# A helical minibinder against a bacterial cytochrome c domain protein

The target, a bacterial cytochrome c domain-containing protein, presents a largely polar site. Glycine-containing loops expose their backbone, acidic and basic side chains lie close together, and only a few aromatic and aliphatic residues offer nonpolar surface. A binder has to replace the water around these polar groups with suitable partners while burying what hydrophobic surface it can.

Target sequence: MKKTVMMSLLVGASLFATDYSKVITHPDASKMIEKDLLAPPKVYTMPAGCVTTDPDAIARGEYIFHNLNGKKAKKAPPKGLARKQMKPGKTYLPGQKVPFKQYGNCVACHNIEGAKGAGNIGPDLTDYKENFVDSGARDNQFVFQKIADARIDNPDTHMTINLTTKLFTPREICDITSYIVSPK

Starting binder, 69 residues in three helices: GEAEVQAILRRWIKHLSRRVKRLAKKGLSEEEIRATHARHKQSLLGDDQPLHAAIFDAAFEEAIRRHRQ

This is the structural model for those sequences.
Amino acid sequence: MKKTVMMSLLVGASLFATDYSKVITHPDASKMIEKDLLAPPKVYTMPAGCVTTDPDAIARGEYIFHNLNGKKAKKAPPKGLARKQMKPGKTYLPGQKVPFKQYGNCVACHNIEGAKGAGNIGPDLTDYKENFVDSGARDNQFVFQKIADARIDNPDTHMTINLTTKLFTPREICDITSYIVSPK
Amino acid sequence: GEAEVQAILRRWIKHLSRRVKRLAKKGLSEEEIRATHARHKQSLLGDDQPLHAAIFDAAFEEAIRRHRQ
């Protein structure tokens, strides 16, 4: 049975030689993420003092909402944000480049005050306080939870990029929430 | 009460009228704009706000009617 033994060895070696790490970096990675890579949906309670009327917090939230990253952002970041951010857990040697900070670019999918060319995949967040908070339809905790893990209220959500990249700290989610629910 | 519902309805007609106009400006037909409504409503209101959902639907139909004019 020479052919059977050669086929088993050759097939096995070929399968192990395939570099599946590059497949994960392509546009279809969201389907792979849906299978096994995401933790189960999780409820996140807002920390005390999370949502605030502090203009510095609102400015940070607005900046994160409207900008792609520290390289592309035209205006200087507000107090408490930087254009570059060391990746958590990575040691940087002297002279090593620190990567540009990723922001939210939420306007790619959401219209809101001041957005130019906003997408329409996500809901329109214009006048969110007046329309959805003041009407009693939603509260600040709902907005925080939607950013932290939208799967809790919508298992079929398309808003998964912040989960797969662990894009925002709790402070940043609070700042984005404060911006969304601020009077505009 | 009824006054509160009418206030919400007026605000949401304004909100949805701006959305309908924006989507039409991007080239969406009325049929295409209508196709976006259920997901937009679900994203904002979920399944746990039936009164708000009914007001939102009514506001959307009025926004469409005004846009036709």

All structures here are computed, and every effect on binding is a judgement drawn from a modelled interface, with nothing measured. Each mutant is made from the best design so far and compared with it. Residues numbered above 100 belong to the target, and the others named belong to the binder.

## Helix 1 along the target's helix and loops

R11->L, in binder helix 1, is predicted to diminish binding sharply. The arginine lies against target E130 and hydrogen-bonds to its backbone. Leucine is shorter, uncharged and has no side-chain hydrogen-bond donor, which may explain the loss. The mutant cannot be placed reliably on the target, so its contacts are unknown, and R11 stays.

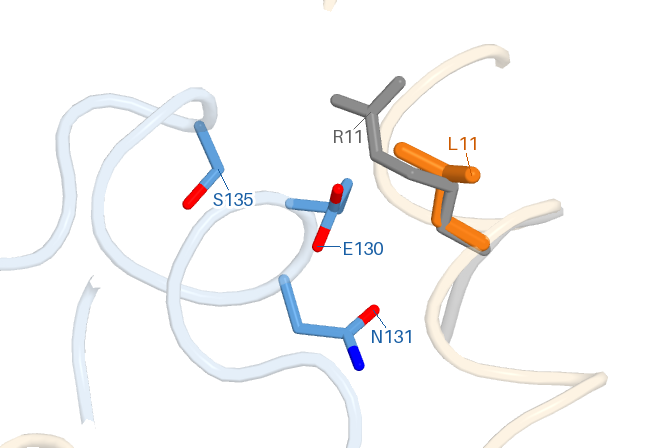
R11->L laid onto the earlier design's pose, with the old side chain in gray, the new one in orange and target E130, N131 and S135 in blue. Dashes in these pictures mark polar contacts in a single prediction; the text goes by what most predictions agree on, which may be fewer bonds.

W12->Y, one residue along, comes out ahead in the prediction. Tyrosine keeps the tryptophan's packing against target N131 and F132, though in this model it lacks the hydrogen bond to the N131 backbone. Binder L45 now reaches F132, while H15 stops resting against T126 and N131. The smaller ring may let the binder settle more closely around F132. Y12 is carried forward.

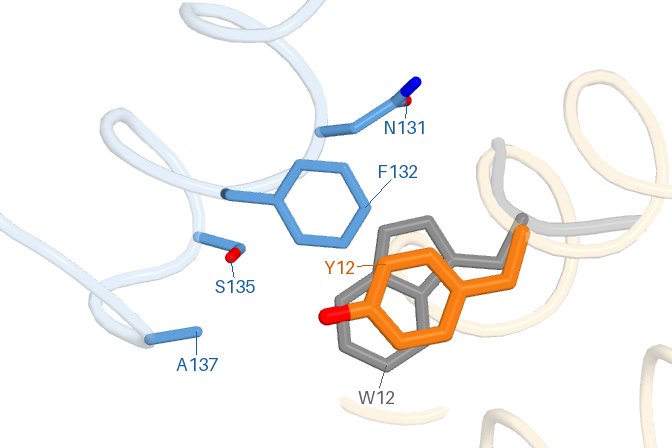
W12->Y beside target N131, F132, S135 and A137.

Further along helix 1, R22->N comes out behind in the prediction. Arginine lies against target N111, hydrogen-bonds to the A118 backbone and forms a salt bridge with D124, whereas asparagine only grazes N111. It probably lacks both the reach and the charge to link these loop residues, and rearranged contacts around target T126 do not compensate. R22 is kept.

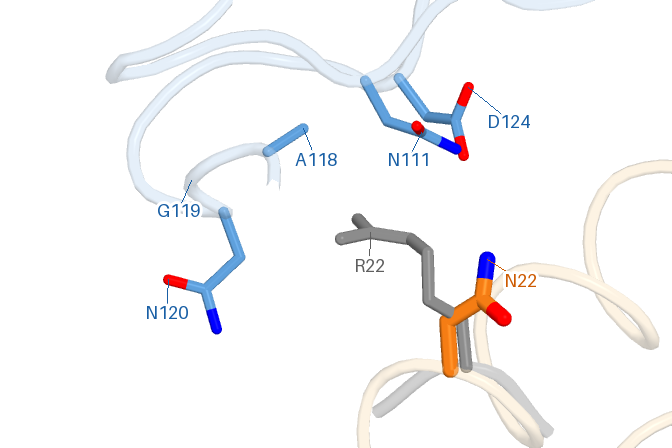
R22->N with target N111, A118, G119, N120 and D124.

With R11->Y, predicted binding diminishes greatly. The arginine's packing against target E130 gives way to marginal contact with E130 and N131, and binder H52 trades its hydrogen bond to the S135 backbone for simple packing. A rigid, neutral ring seems a poor replacement for a flexible cation beside a glutamate. The mutant is set aside.

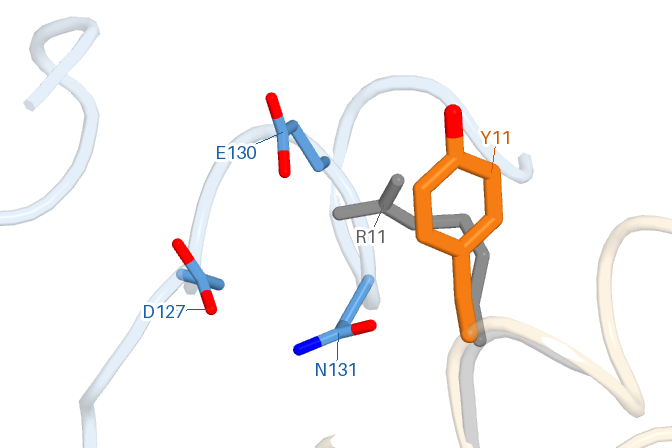
R11->Y near target D127, E130 and N131.

## The binder's loop and helix 3 at S135 to R138

Q49->S, in the loop before binder helix 3, is predicted to diminish binding. Serine still hydrogen-bonds to the backbone of target A137 but no longer packs against that residue, which suggests that the length of glutamine contributes too. Elsewhere, binder R22 exchanges its D124 salt bridge for a hydrogen bond to the G119 backbone, so the cost may not be wholly local. Q49 remains.

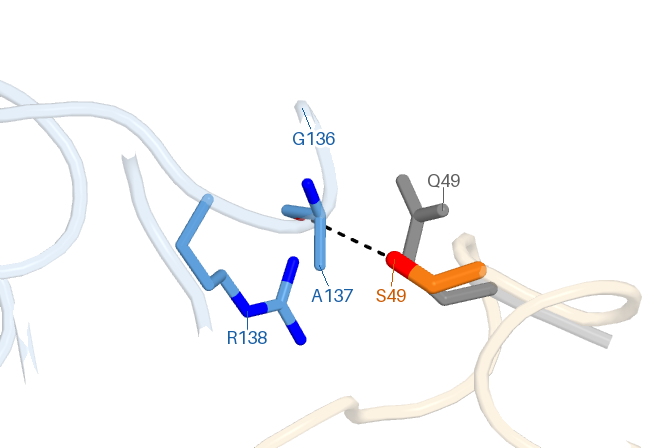
Q49->S next to target G136, A137 and R138.

In helix 3, H52->F is predicted to boost binding. Histidine hydrogen-bonds to the backbone of target S135 and rests on A137. Phenylalanine gives up that bond and lies across S135, G136 and A137, while the backbone of binder S43 gains a hydrogen bond to K146. Small residues leave a loop's surface accessible, and covering it with a nonpolar ring may be worth more than a polar bond that competes with water. F52 joins Y12 in the best design so far.

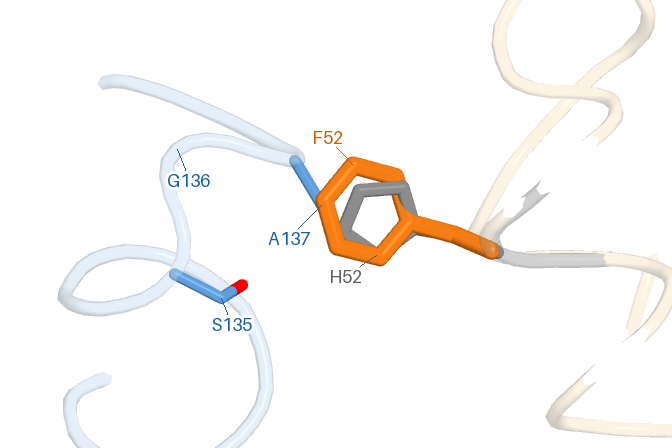
H52->F with target S135, G136 and A137.

## Helix 1 opposite E130, F132 and N111

The Y12->E mutant falls far behind in the prediction. In the current design, the tyrosine packs against target N131 and F132 and also hydrogen-bonds to the N131 backbone. With glutamate, no dependable bound arrangement emerges. A likely reason is that the substitution removes an aromatic partner for F132 and puts a strongly hydrated charge in its place. Y12 is retained.

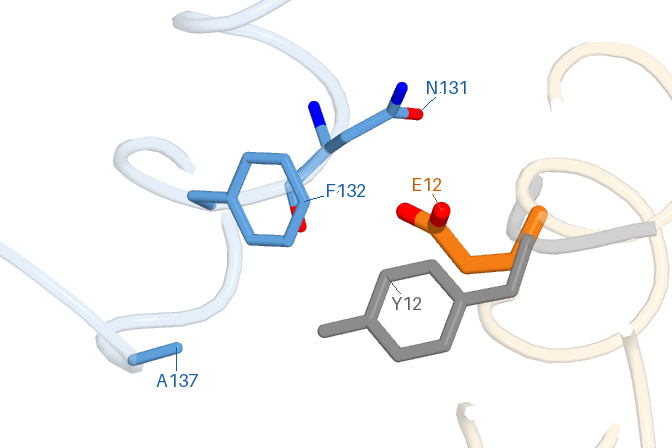
Y12->E laid onto the earlier design's pose, with target N131, F132 and A137.

R11->K is predicted to diminish binding by a wide margin. Lysine still lies against target E130 but lacks the hydrogen bond that arginine makes to N131 in this design. The binder also shifts on the target, losing the H15 hydrogen bond to N131 and the F52 contact with G136. Positive charge alone appears insufficient, and the broad guanidinium group may help set the position of the helix. Arginine stays.

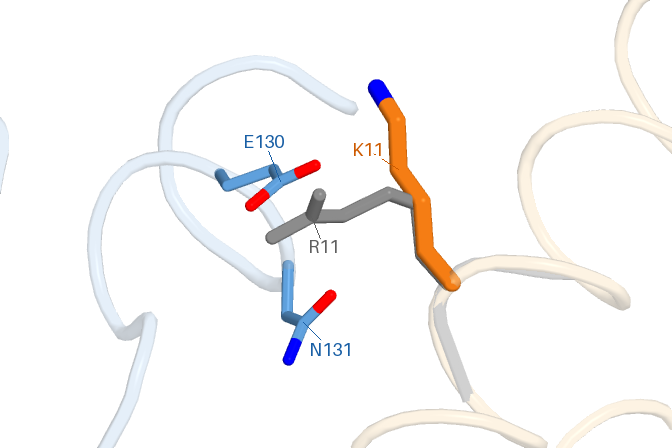
R11->K at target E130 and N131, with the old binder laid onto the new pose.

R22->N, now in the design carrying F52, again comes out behind in the prediction. Packing against target N111 and a hydrogen bond to the A118 backbone dwindle to a faint touch on N111, although binder R18 gains contact with T126. This time arginine has no D124 salt bridge to lose, so its reach to the loop probably matters in itself. The substitution is dropped.

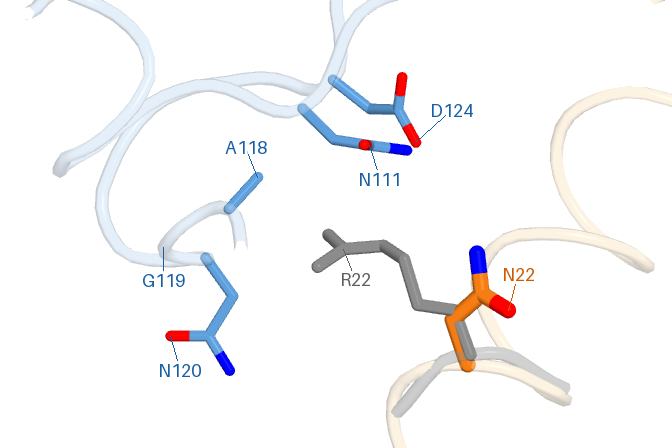
R22->N among target N111, A118, G119, N120 and D124.

## Helices 2 and 3 around P123, F132 and K146

In helix 2, L45->Y leaves the design far behind in the prediction. Leucine touches target F132 while its backbone hydrogen-bonds to R138. The tyrosine mutant has no trustworthy placement, so contacts cannot show the cause, but its larger, hydroxyl-bearing ring may not fit the space beside F132. L45 is kept.

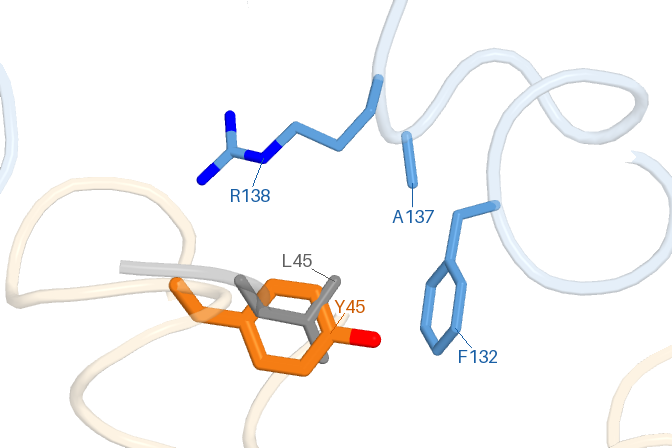
L45->Y laid onto the earlier design's pose, near target F132, A137 and R138.

Next door, L44->S leaves predicted binding about the same. Serine loses the leucine's packing against target P123 and Y128 but keeps contact with F132 and the backbone hydrogen bond to R138. Binder Y12 slips off F132, while H15 gains packing against N131 and R39 bonds to the N120 backbone. These changes may offset one another, or the backbone may do much of the work at position 44. The design keeps L44.

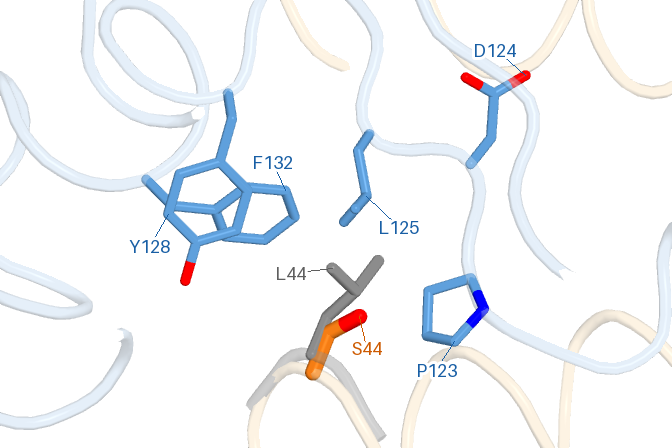
L44->S with target P123, D124, L125, Y128 and F132.

The substitution S43->D is predicted to boost binding. Aspartate preserves the serine's contact with target P123 and its backbone hydrogen bond to K146, then adds packing and a salt bridge with K146 and a hydrogen bond to N154. Binder R19 also gains a salt bridge with D124, and H40 meets I121. The new carboxylate sits close to target D153, but the favorable pairings apparently outweigh that repulsion. D43 is carried forward with Y12 and F52.

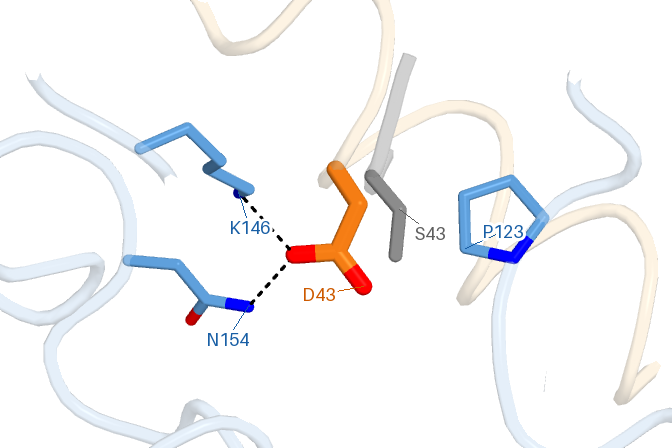
S43->D beside target P123, K146 and N154.

F56->Q, in helix 3, comes out behind in the prediction. Phenylalanine packs against target F132, which glutamine hardly reaches. Binder Y12 loses its F132 contact as well, and D43 no longer packs against K146. This suggests that F56 supports a hydrophobic cluster around F132 that a polar amide cannot maintain. F56 stays.

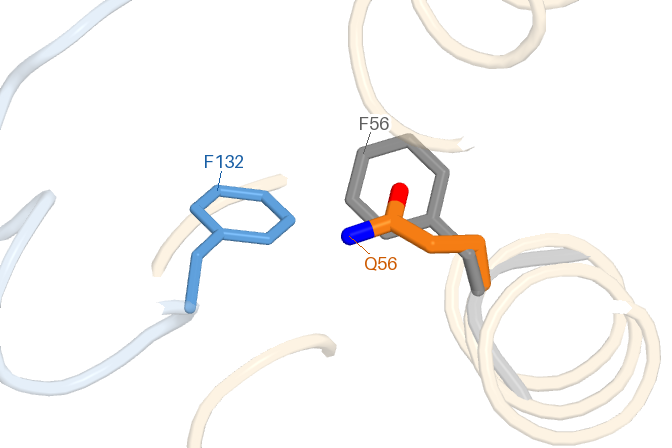
F56->Q at target F132, with the old binder laid onto the new pose.

## The start of helix 1 and the loop at A137

E4->D makes no appreciable difference to predicted binding. Neither side chain holds a lasting contact with the target from this position early in helix 1, so shortening it while keeping its charge presumably leaves the interface undisturbed. E4 is retained.

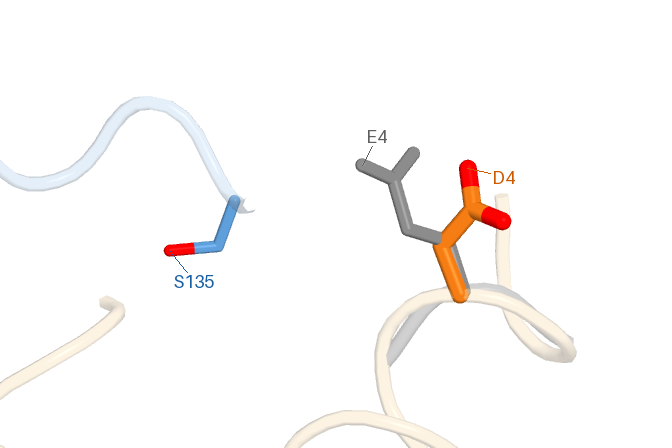
E4->D shown with target S135.

In the binder's loop, Q49->F is predicted to diminish binding strongly. The ring lies against target G136 and A137 but cannot make the glutamine's hydrogen bond to the A137 backbone. Binder I8 loses contact with S135, Y12 with F132 and R19 with the G122 backbone, despite gains that include a salt bridge from R11 to E130. Taken with the serine mutant, this suggests that position 49 needs hydrogen bonding and packing together. Glutamine stays.

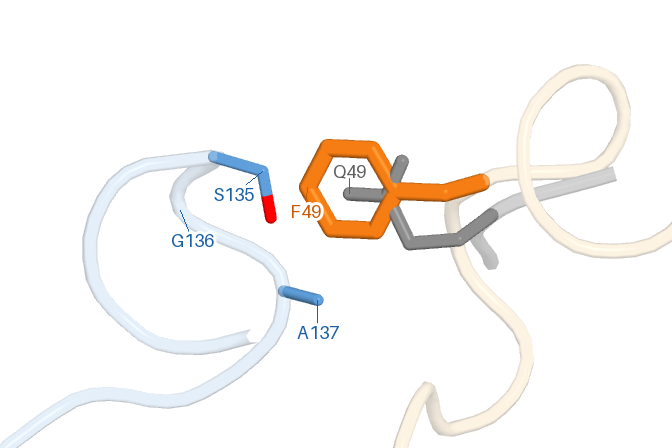
Q49->F at target S135, G136 and A137, with the old binder laid onto the new pose.

## The basic side chains of helix 1

K26->I comes out far behind in the prediction. Lysine hydrogen-bonds to the backbone of target A118, while isoleucine merely brushes N120. Binder R19 also loses its hold on G122 and D124, including the salt bridge, and new hydrogen bonds from H15, R22 and H40 to the target backbone do not make up for it. A long donor probably helps tether this end of the helix to the loop. K26 is kept.

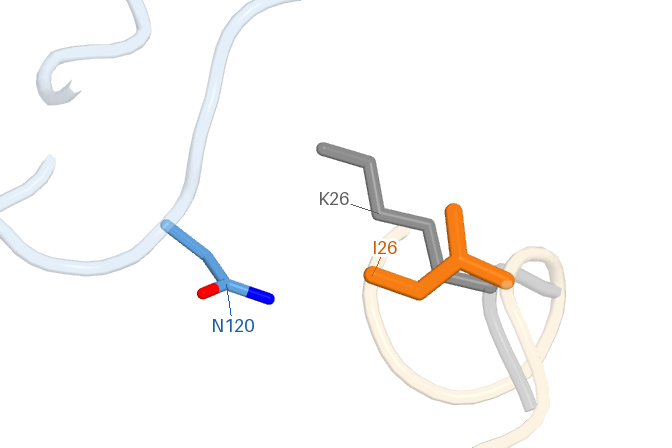
K26->I near target N120, with the old binder laid onto the new pose.

With R19->K, the prediction is roughly level. Arginine hydrogen-bonds to the backbone of target G122 and both packs against and pairs with D124, whereas lysine scarcely contacts D124. Binder R39 picks up hydrogen bonds to the N120 and I121 backbone and L44 reaches Y128, while H40 lets go of I121. Compensation is possible, but the contacts do not clearly explain why so little changes. R19 remains.

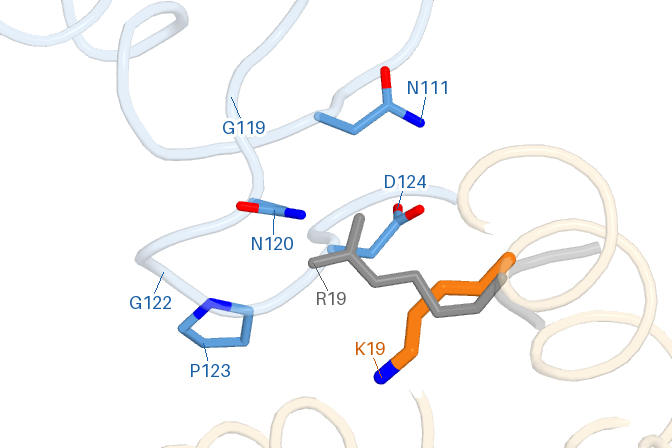
R19->K with target N111, G119, N120, G122, P123 and D124.

R11->M is predicted to diminish binding severely. Where arginine lies against target E130, methionine only skims E130 and N131. Binder I8 loses its packing against S135, and R19 loses its G122 hydrogen bond and its packing against D124, although H15, H40 and L44 gain contacts. Length and flexibility without the guanidinium group seem insufficient, and R11 stays.

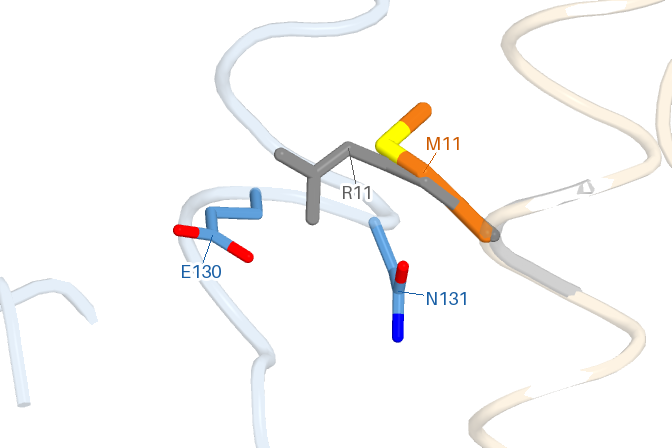
R11->M beside target E130 and N131.

## The whole interface

The best design overall carries W12->Y, S43->D and H52->F. It comes out far ahead of the start in the prediction, and its interface is modelled with confidence.

Final sequence: GEAEVQAILRRYIKHLSRRVKRLAKKGLSEEEIRATHARHKQDLLGDDQPLFAAIFDAAFEEAIRRHRQ

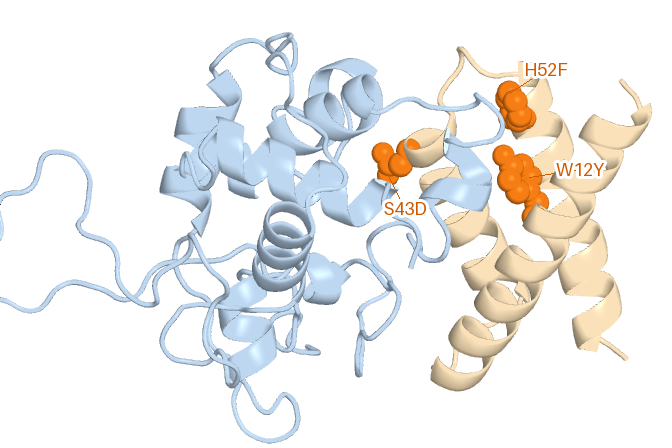
The whole final complex, with the target in pale blue, the binder in pale orange and the side chains that differ from the start as orange spheres.

The predictions favor a hydrophobic cluster around target F132, built from tyrosine at binder position 12, leucine at 45 and phenylalanine at 56. Beside it, they favor phenylalanine at 52 across the S135 to A137 loop, and glutamine at 49 to both touch A137 and hydrogen-bond to its backbone.

Around that cluster, they favor specific polar partners: aspartate at 43 for target K146 and N154, lysine at 26 for the A118 backbone, and arginine at 11 against E130, where leucine, tyrosine, lysine and methionine all fall far behind. Arginine is also preferred to asparagine at 22, although it has no steady target contact in the final model. Binder H15, R18, H40 and D48 make further polar contacts whose importance is untested, while positions 4, 19 and 44 tolerate the substitutions tried.

The predictions argue against an acid at 12, a polar amide at 56, an aromatic ring at 45 or 49, and shorter side chains at 22, 26 or 49. They favor a binder that fits nonpolar side chains closely around F132 and reaches the surrounding charges and exposed backbone with polar groups of suitable length and shape.